User: The target is collagen alpha-1(XI) chain-like from Arthropoda, possibly a single domain of it: MPYDAVYVYCNMSSGGETCVFPDIHSSQMPNIPWRKEGDKTDWYSNLRGGFKITYETVGPVQMNFLRLLSQNGYQNFTYTCINSAAWFNAKSNSYDMAVKFMGENSIQFSSEQGSPKVDVLVDGCKTRKSKSETVFEIRTNKLDSLPLTDFYPIDYGLPHQAFGFEVGPVCFK

The starting antibody Fv, numbered sequentially along each of its heavy (HC) and light (LC) chains, is: VH: QVQLVQSGAEVKKPGASVKVSCETSGYSFKYYEISWVRQAPGHGLEWMGWIFPLKGTTNYAQKLQGRVTMTTDTSTSTAYMELRSLRSDDTAVYYCARSDPPLFFLDYWGQGTLVTVSS VL: DIQMTQSPSSVSASVGDRVTITCRASQGIYNDLAWFQHKPGKAPKLLIYAASSLQSGVPSRFSGSGSGTDFTLTISSLQPEDFATYYCQQHLRDPYTFGQGTRLEIK

Predicted complex (target, then binder):
């Protein structure tokens, strides 16, 4: 067993789920008008000043133990926006600007056919209005695909555009 | 409160090297870039480069390529700038400044370190 | 490289005056422009970022405007503590160049 104590949140009002919060310094960003270097997109962790979402309060052995004791897992991700589509792009009537997610074991979540399921609880960013949000939920019984460690923003780079994010806890039940 | 505290003034001869330290406190050091900026007497501010401690990535002003090295020590939350092959026109006040991602404007500055290069 | 040109190079003004300093970029920088106040023997202090956003703790008499290539810093009612040199800096891309500075003197 690792030397360190496990710091988790137990939500007994939801039937006894166990949740692990991401490290605070890697889990959120306010709306910022991010610029593209060289007019290309990339994973957030590869952008200048970007980084992976980390969960260092729980070691990898302890995280795997939580998965083994559970049947299902979920995690929410909120994309905040100013004139930036997150999923559906109402202007093009398509998912051409949909963000992607990276989970554990290099498992990706996207809008593409054949991707693991991505639930969109609220899609406020689809009209590309000022200040809105899109709330994603990844819910799966393939627990080794969680938690989320990265995302791939698409619709940004112009002065009138901004995005931010907030990563919710990964929960196992 | 964010603080950047720099090492003291230095006097060097041409051809020598100088290493200026910038000890930070009051924020998560490794998640913000540190830029270095200098001001020669009678001149304006000149950007020298930045370092991102989390990734160890750097970007140096082209005129200083090959002469400057920026490093960090995350255990002490300290950034370093080393300038080699000093010339008299390297006489300046050297500043470190924190860069606020993702726009990378310089929000908090160190007090400055005077480096004098004279024969 | 993006050159930043400030004008005027110096200004002499009285307390209560409205002072305007301009900064021109050699090419478009959107709104990625910052303004700094620099007093002798002190560190530069960020006033404005993203052309018009006021940094926390900066008095509201300071304001910024502009986009593209032409930018302004305005002090609406000059105070004795505003004696300083003011610099603009583009923060779009490296090298993150500064203007040459504007010295503001107060009687």
């Amino acid at each position: 067993m690792p030397y360190d104590a496990v710091y988790v949140y137990c939500n007994m009002s939801s039937g006894g789920e166990t949740c692990v919060f991401p490290d605070i310094h890697s889990s959120q960003m306010p709306n910022i008008p991010w610029r593209k270097e060289g007019d290309k997109t990339d994973w957030y962790s590869n952008l200048r000043g970007g980084f992976k979402i980390t969960y260092e309060t729980v070691g990898p052995v302890q995280m795997n133990f939580l998965r083994l004791l559970s049947q299902n897992g979920y995690q929410n991700f909120t994309y905040t926006c100013i004139n930036s589509a997150a999923w559906f792009n109402a202007k093009s009537n398509s998912y051409d600007m949909a963000v992607k997610f990276m989970g554990e074991n290099s498992i990706q979540f996207s809008s593409e056919q054949g991707s693991p399921k991505v639930d969109v609880l609220v899609d406020g960013c689809k009209t590309r209005k000022s200040k809105s949000e899109t709330v994603f939920e990844i819910r799966t019984n393939k627990l080794d695909s969680l938690p989320l460690t990265d995302f791939y923003p698409i619709d940004y780079g112009l002065p009138h555009q901004a995005f931010g994010f907030e990563v919710g806890p990964v929960c196992f039940k | 409160q964010v603080q950047l505290v720099q090492s003291g003034a230095e006097v060097k001869k041409p051809g020598a090297s100088v290493k200026v330290s910038c000890e930070t406190s009051g924020y998560s050091f490794k998640y913000y870039e540190i830029s270095w900026v200098r001001q020669a007497p009678g001149h304006g501010l000149e950007w020298m480069g930045w370092i991102f401690p989390l990734k160890g990535t750097t970007n140096y002003a082209q005129k200083l390529q090959g002469r400057v090295t920026m490093t960090t020590d995350t255990s002490t939350s300290t950034a370093y700038m080393e300038l080699r092959s000093l010339r008299s026109d390297d006489t300046a006040v050297y500043y470190c400044a924190r860069s606020d991602p993702p726009l990378f404007f310089l929000d908090y500055w160190g007090q400055g370190t005077l480096v004098t290069v004279s024969s | 490289d993006i050159q930043m040109t400030q004008s005027p190079s110096s200004v002499s003004a009285s307390v209560g005056d409205r002072v305007t300093i301009t900064c021109r970029a050699s090419q478009g920088i959107y709104n990625d422009l910052a303004w700094f106040q620099h007093k002798p023997g002190k560190a530069p202090k960020l006033l404005i970022y993203a052309a018009s956003s006021l940094q926390s703790g900066v008095p509201s008499r300071f304001s910024g405007s502009g986009s593209g290539t032409d930018f302004t810093l305005t002090i609406s009612s000059l105070q004795p503590e505003d004696f300083a040199t003011y610099y603009c800096q583009q923060h779009l891309r490296d090298p993150y160049t500064f203007g040459q500075g504007t010295r503001l003197e107060i009687k």

Model: All structures and binding effects discussed here are predictions, not measurements.

User: What does HC L103Q + LC H91Y do in the first trial?

Model: It improves predicted binding over the start and becomes the incumbent. In CDR-H3, HC L103 lies against target I32 and P33, while the more polar glutamine keeps only I32. LC 91, in CDR-L3, has no stable target contact as either histidine or tyrosine. These contacts do not explain the gain, and neither edit can be credited alone.

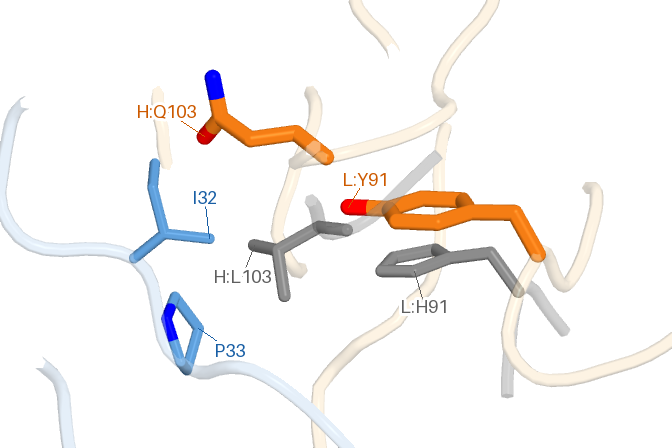
HC L103Q + LC H91Y with target I32 and P33, showing old side chains in gray, new ones in orange and target residues in blue. Throughout, dashed lines are the polar contacts of just the one model drawn; the text counts only contacts that most of the models share.

User: What about adding HC D100P?

Model: The result is a predicted gain, and the edit is carried forward. Neither residue at this CDR-H3 position engages the target steadily, though HC F52 picks up contact with target F51. Proline restricts the backbone and removes a charge here, so it may help indirectly by shaping the loop.

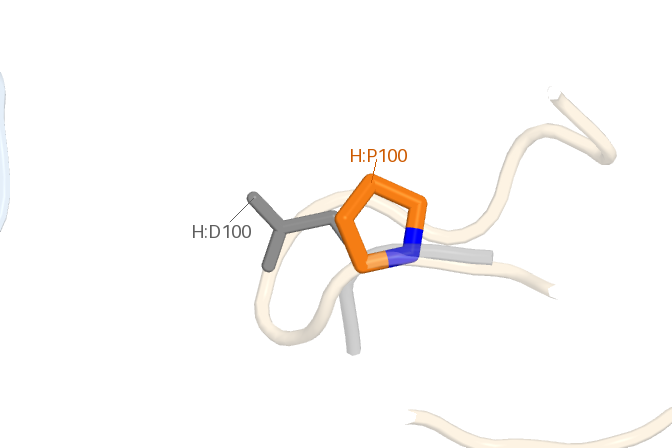
HC D100P, with no target residue near enough to be drawn.

User: How does HC F52Y fare?

Model: Predicted binding is essentially unchanged, so the incumbent stays. HC F52, in CDR-H2, rests against target G49 and F51. Tyrosine keeps the G49 contact and hydrogen-bonds to the backbone of target G49 and G50, but gives up F51. The new bonds may just offset the lost packing and the cost of taking a hydroxyl out of water.

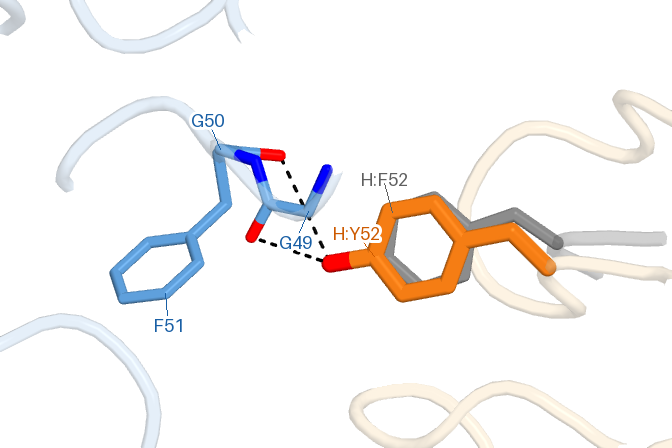
HC F52Y with target G49, G50 and F51.

User: And HC Y31V + LC L92I?

Model: This pair brings a large predicted loss and is dropped. In CDR-H1, valine still touches target H25 and F51, as HC Y31 does, but in CDR-L3 isoleucine loses the leucine's contact with target R35. The hydrogen bond from HC S28 to target H25 also goes, as does packing of HC F52 on target F51 and HC P102 on target M29. Either beta-branched replacement could fit poorly enough to disturb its neighbors.

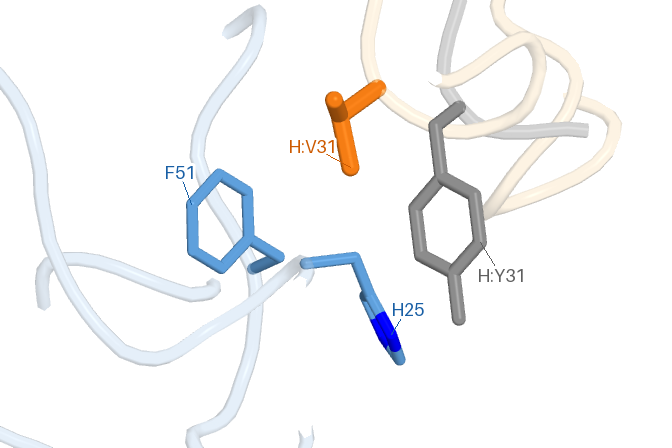
HC Y31V with target H25 and F51.

User: What happens with HC Y31S + LC Y30T?

Model: Predicted binding is greatly reduced, leaving the incumbent in place. There, HC Y31 meets target H25 and F51, and LC Y30 in CDR-L1 meets target R35 and P159. The variant cannot be placed reliably on the target, so its contacts are unknown. Swapping two aromatic rings for small polar groups plausibly removes too much packing surface.

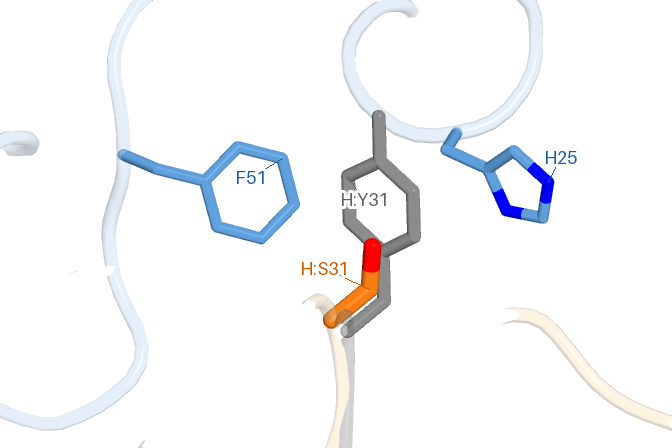
HC Y31S, laid onto the earlier design's pose, with target H25 and F51.

User: What does LC D94L do?

Model: It gives a predicted loss and is not kept. LC D94, in CDR-L3, has no persistent target contact in the incumbent. Leucine only grazes target R48, and LC Y96 stops packing against that arginine. The edit seems to put a hydrophobic group near a charge without burying it usefully.

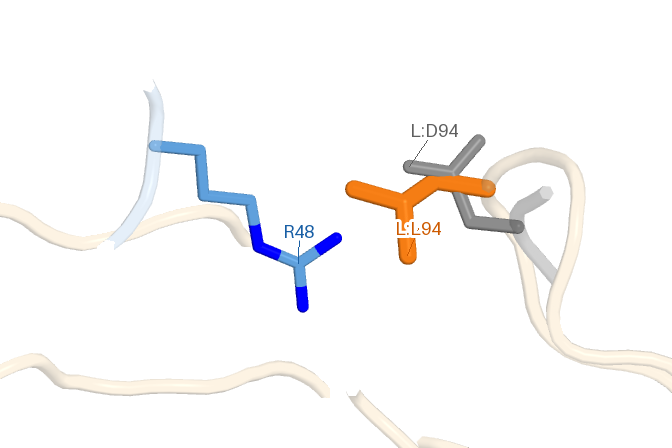
LC D94L with target R48.

User: How about HC W50E?

Model: Predicted binding is reduced, so tryptophan stays. In CDR-H2, HC W50 lies against target R48. Glutamate forms a salt bridge with it instead, while HC S28 loses its hydrogen bond to target H25. A broad aromatic face suits arginine's flat, charged group, and it apparently offers more here than another acid, perhaps because HC E33 already supplies one.

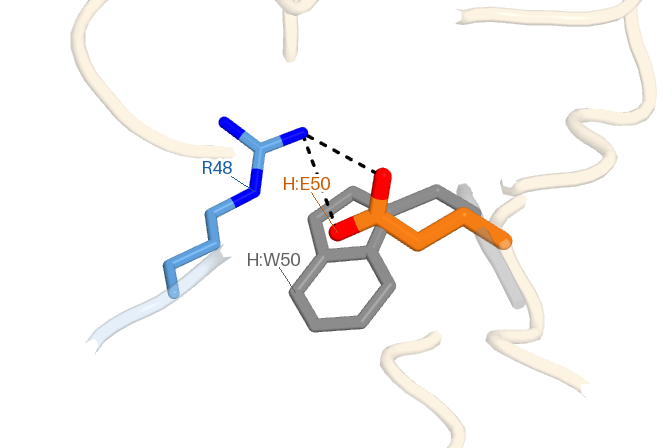
HC W50E with target R48.

User: What comes of HC L54F + HC F104V?

Model: A predicted loss follows, and neither edit is retained. At HC 54 in CDR-H2, phenylalanine contacts target F51 just as leucine does. In CDR-H3, HC F104 packs against target R48, which valine hardly reaches. HC P102 gains a backbone hydrogen bond to that arginine but leaves target M29, and LC Y96 loses its packing on the arginine. Thinner aromatic cover around target R48 is a possible cause, though the trial does not separate the edits.

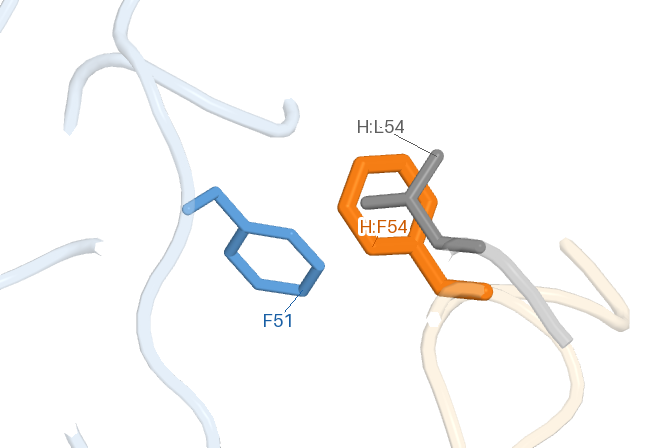
HC L54F with target F51.

User: And LC D32W + LC L92R?

Model: Predicted binding is greatly improved, making this the incumbent. In CDR-L1, LC D32 forms a salt bridge with target R35, whereas tryptophan spreads across target P33, W34 and R35. At LC 92, leucine's packing on target R35 gives way to a hydrogen bond from arginine to the backbone of target K36. Heavy-chain contacts shift too: HC K55 replaces HC F52 against target F51, and HC P101 moves from target G49 to M29. Broad packing plus a backbone bond may suit this loop better than the charge pair, but the gain belongs to the two edits together.

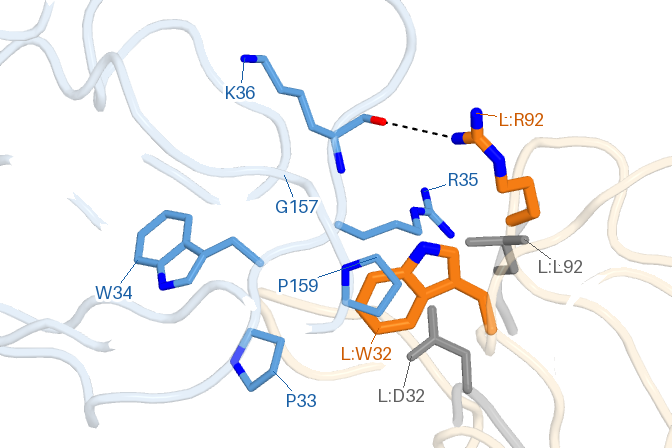
LC D32W + LC L92R with target P33, W34, R35, K36, G157 and P159.

User: What is the effect of LC W32Y?

Model: It causes a large predicted loss, so LC W32 remains. Of the tryptophan's partners, target P33, W34 and R35, tyrosine keeps only R35, and HC F104 loses its own contact with that arginine. This single edit suggests that being aromatic is not enough here, and that the larger indole is needed to span the loop.

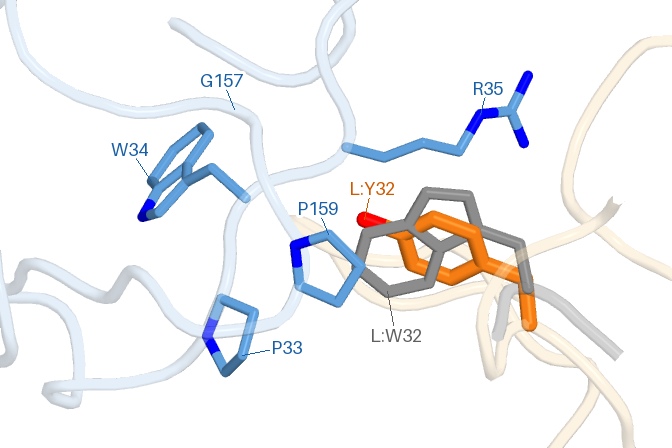
LC W32Y with target P33, W34, R35, G157 and P159.

User: How does HC L54T + HC Q103N compare with the incumbent?

Model: Predicted binding is sharply reduced, and the pair is discarded. HC L54 sits against target F51, which threonine scarcely touches. In this incumbent, HC Q103 hydrogen-bonds to the backbone of target P33, while asparagine, one methylene shorter, only brushes target P33 and R35. Both replacements appear to lack reach, and either could account for the loss.

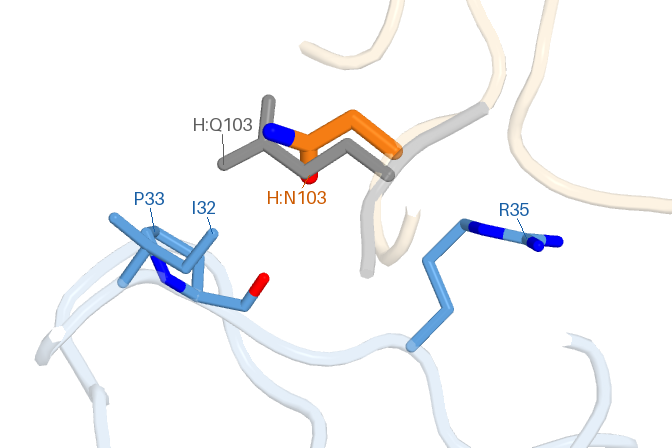
HC Q103N with target I32, P33 and R35.

User: What about HC K55Q + LC Y30F?

Model: The predicted loss is large, and the incumbent stands. HC K55, in CDR-H2, hydrogen-bonds to the backbone of target S45 and G50 and leans on target F51. LC Y30 lies against target L158 and P159. The edits remove the lysine's charge and the tyrosine's hydroxyl, but the variant has no dependable modelled position to show which matters.

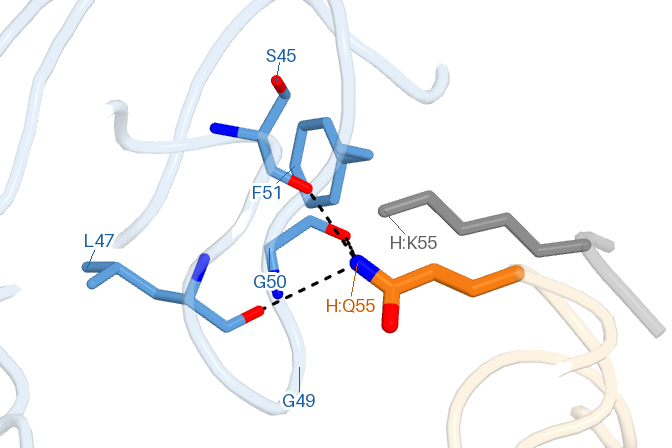
HC K55Q with target S45, L47, G49, G50 and F51.

User: And HC K55P by itself?

Model: Predicted binding is greatly reduced, so lysine is kept. Again, no trustworthy arrangement of the complex emerges. Proline cannot donate the lysine's hydrogen bonds to target S45 and G50, and it may also distort CDR-H2. Both trials at this position fit a need for a long, positively charged donor, without proving it.

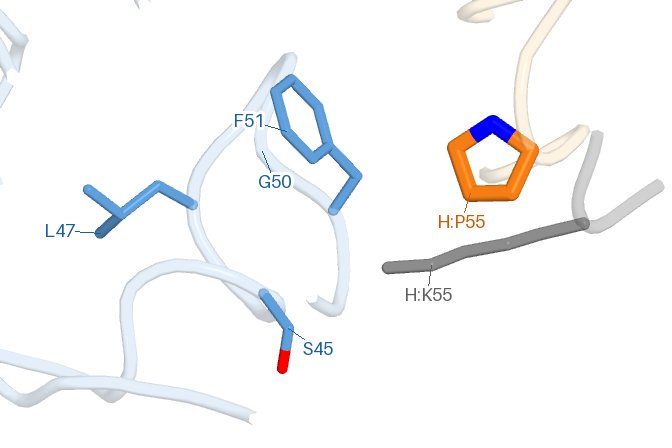
HC K55P with target S45, L47, G50 and F51.

User: What does LC Y30K do?

Model: It yields a predicted loss and is set aside. Tyrosine covers target L158 and P159, while lysine keeps only P159. Among other shifts, HC F104 leaves target R35 and LC D94 loses a salt bridge it now makes with target R48. A flexible, charged chain probably covers this nonpolar patch less well than a ring.

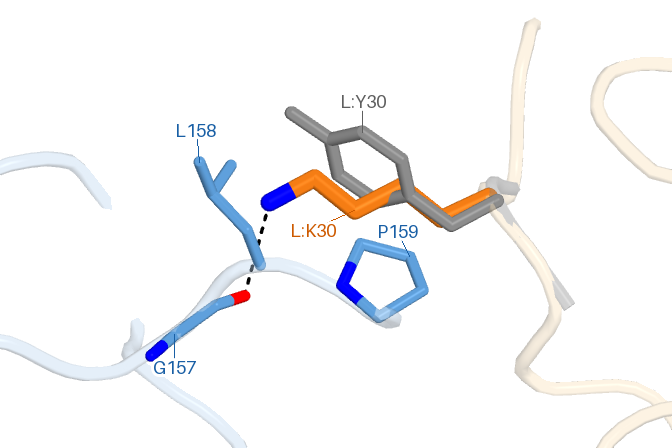
LC Y30K with target G157, L158 and P159.

User: How does HC Y31I + LC R92S turn out?

Model: It produces a large predicted loss, so neither edit goes forward. Isoleucine retains the tyrosine's partners, target H25 and F51. With serine at LC 92, the arginine's bond to the backbone of target K36 disappears and a backbone hydrogen bond to target R35 appears. HC F104 and LC Y96 both lose contacts with target R35. The cause could be this rearrangement, the missing ring at HC 31, or both.

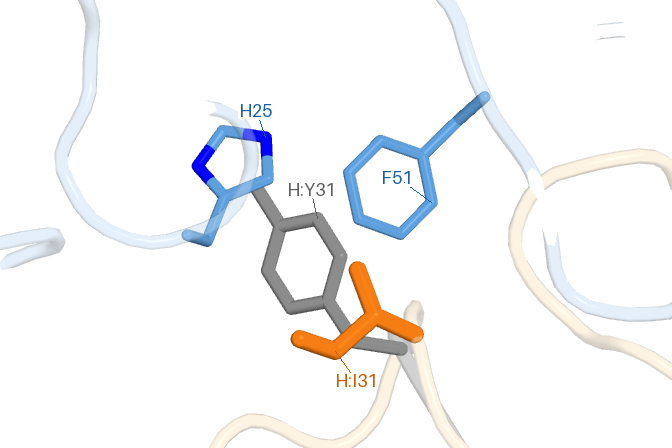
HC Y31I with target H25 and F51.

User: What happens with HC Y31E + HC F104Y?

Model: Predicted binding is strongly reduced, and the incumbent holds. Glutamate at HC 31 loses target F51 and only skims target H25. Tyrosine at HC 104 keeps the phenylalanine's contacts with target R35 and R48 but not G49, and HC P101 and HC P102 both leave target M29. A carboxylate seems a poor match for the aromatic patch, though the added hydroxyl may contribute.

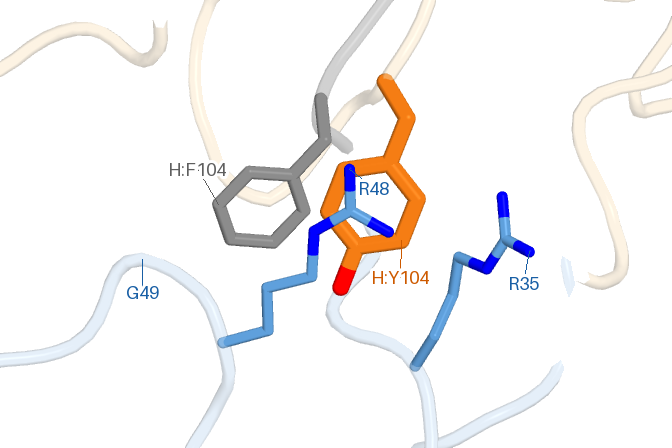
HC F104Y with target R35, R48 and G49.

User: And HC S28G?

Model: Predicted binding is about the same, so the incumbent keeps serine. HC S28, in CDR-H1, hydrogen-bonds to target H25, whereas glycine makes no lasting contact. That bond apparently adds little, perhaps because water can replace it.

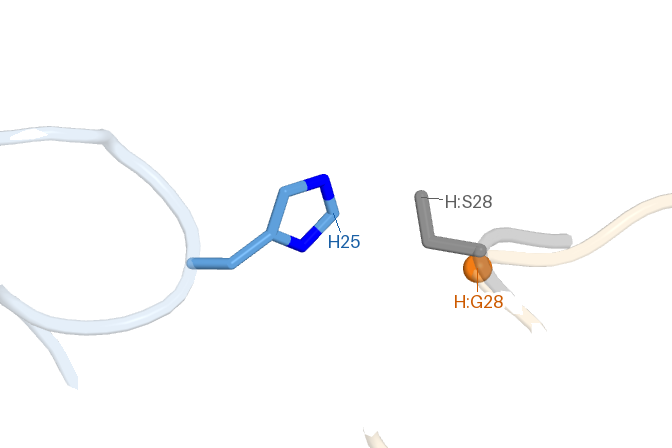
HC S28G with target H25.

User: Which design is best overall?

Model: It carries HC D100P + HC L103Q + LC D32W + LC H91Y + LC L92R, with a large predicted gain over the start and a confidently modelled interface.

Its sequence is: VH: QVQLVQSGAEVKKPGASVKVSCETSGYSFKYYEISWVRQAPGHGLEWMGWIFPLKGTTNYAQKLQGRVTMTTDTSTSTAYMELRSLRSDDTAVYYCARSPPPQFFLDYWGQGTLVTVSS VL: DIQMTQSPSSVSASVGDRVTITCRASQGIYNWLAWFQHKPGKAPKLLIYAASSLQSGVPSRFSGSGSGTDFTLTISSLQPEDFATYYCQQYRRDPYTFGQGTRLEIK

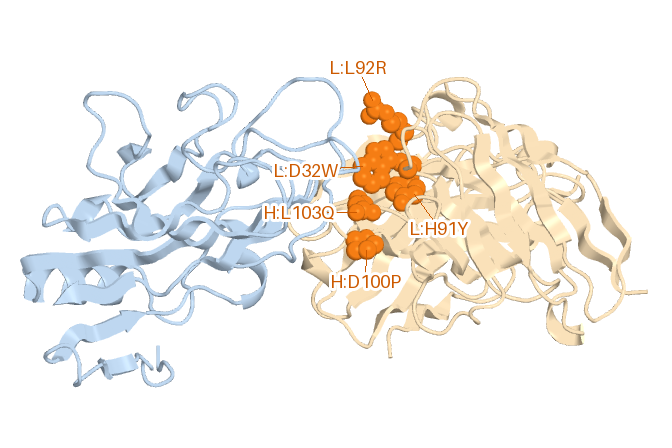
The whole final complex, with the target in pale blue, the binder in pale orange and side chains that differ from the start as orange spheres.

User: What does this target want from a binder?

Model: The predictions favor broad aromatic packing around two target arginines. Target R35 and the adjoining P33 and W34 take LC W32, where tyrosine falls well short. Target R48 takes HC W50 and a salt bridge from HC E33, and HC F104 touches both arginines.

They also favor long hydrogen-bond donors that reach the target's loop backbone: HC K55 to S45 and G50, HC Q103 to P33, and LC R92 to K36. Rings and nonpolar side chains cover the other patches, with HC Y31 on target H25 and F51, HC L54 on target F51, and LC Y30 on target L158 and P159. Proline is preferred at HC 100, possibly for loop shape. The evidence for HC 31, 54, 103 and 104 and LC 91 and 92 comes only from paired edits, so it is less certain.

HC S28G and HC F52Y are tolerated, showing that removing or adding a hydrogen bond need not change predicted binding. The predictions argue against shrinking the interface's aromatic residues, shortening its long donors, placing leucine at LC 94, or trading the tryptophan on target R48 for a complementary charge.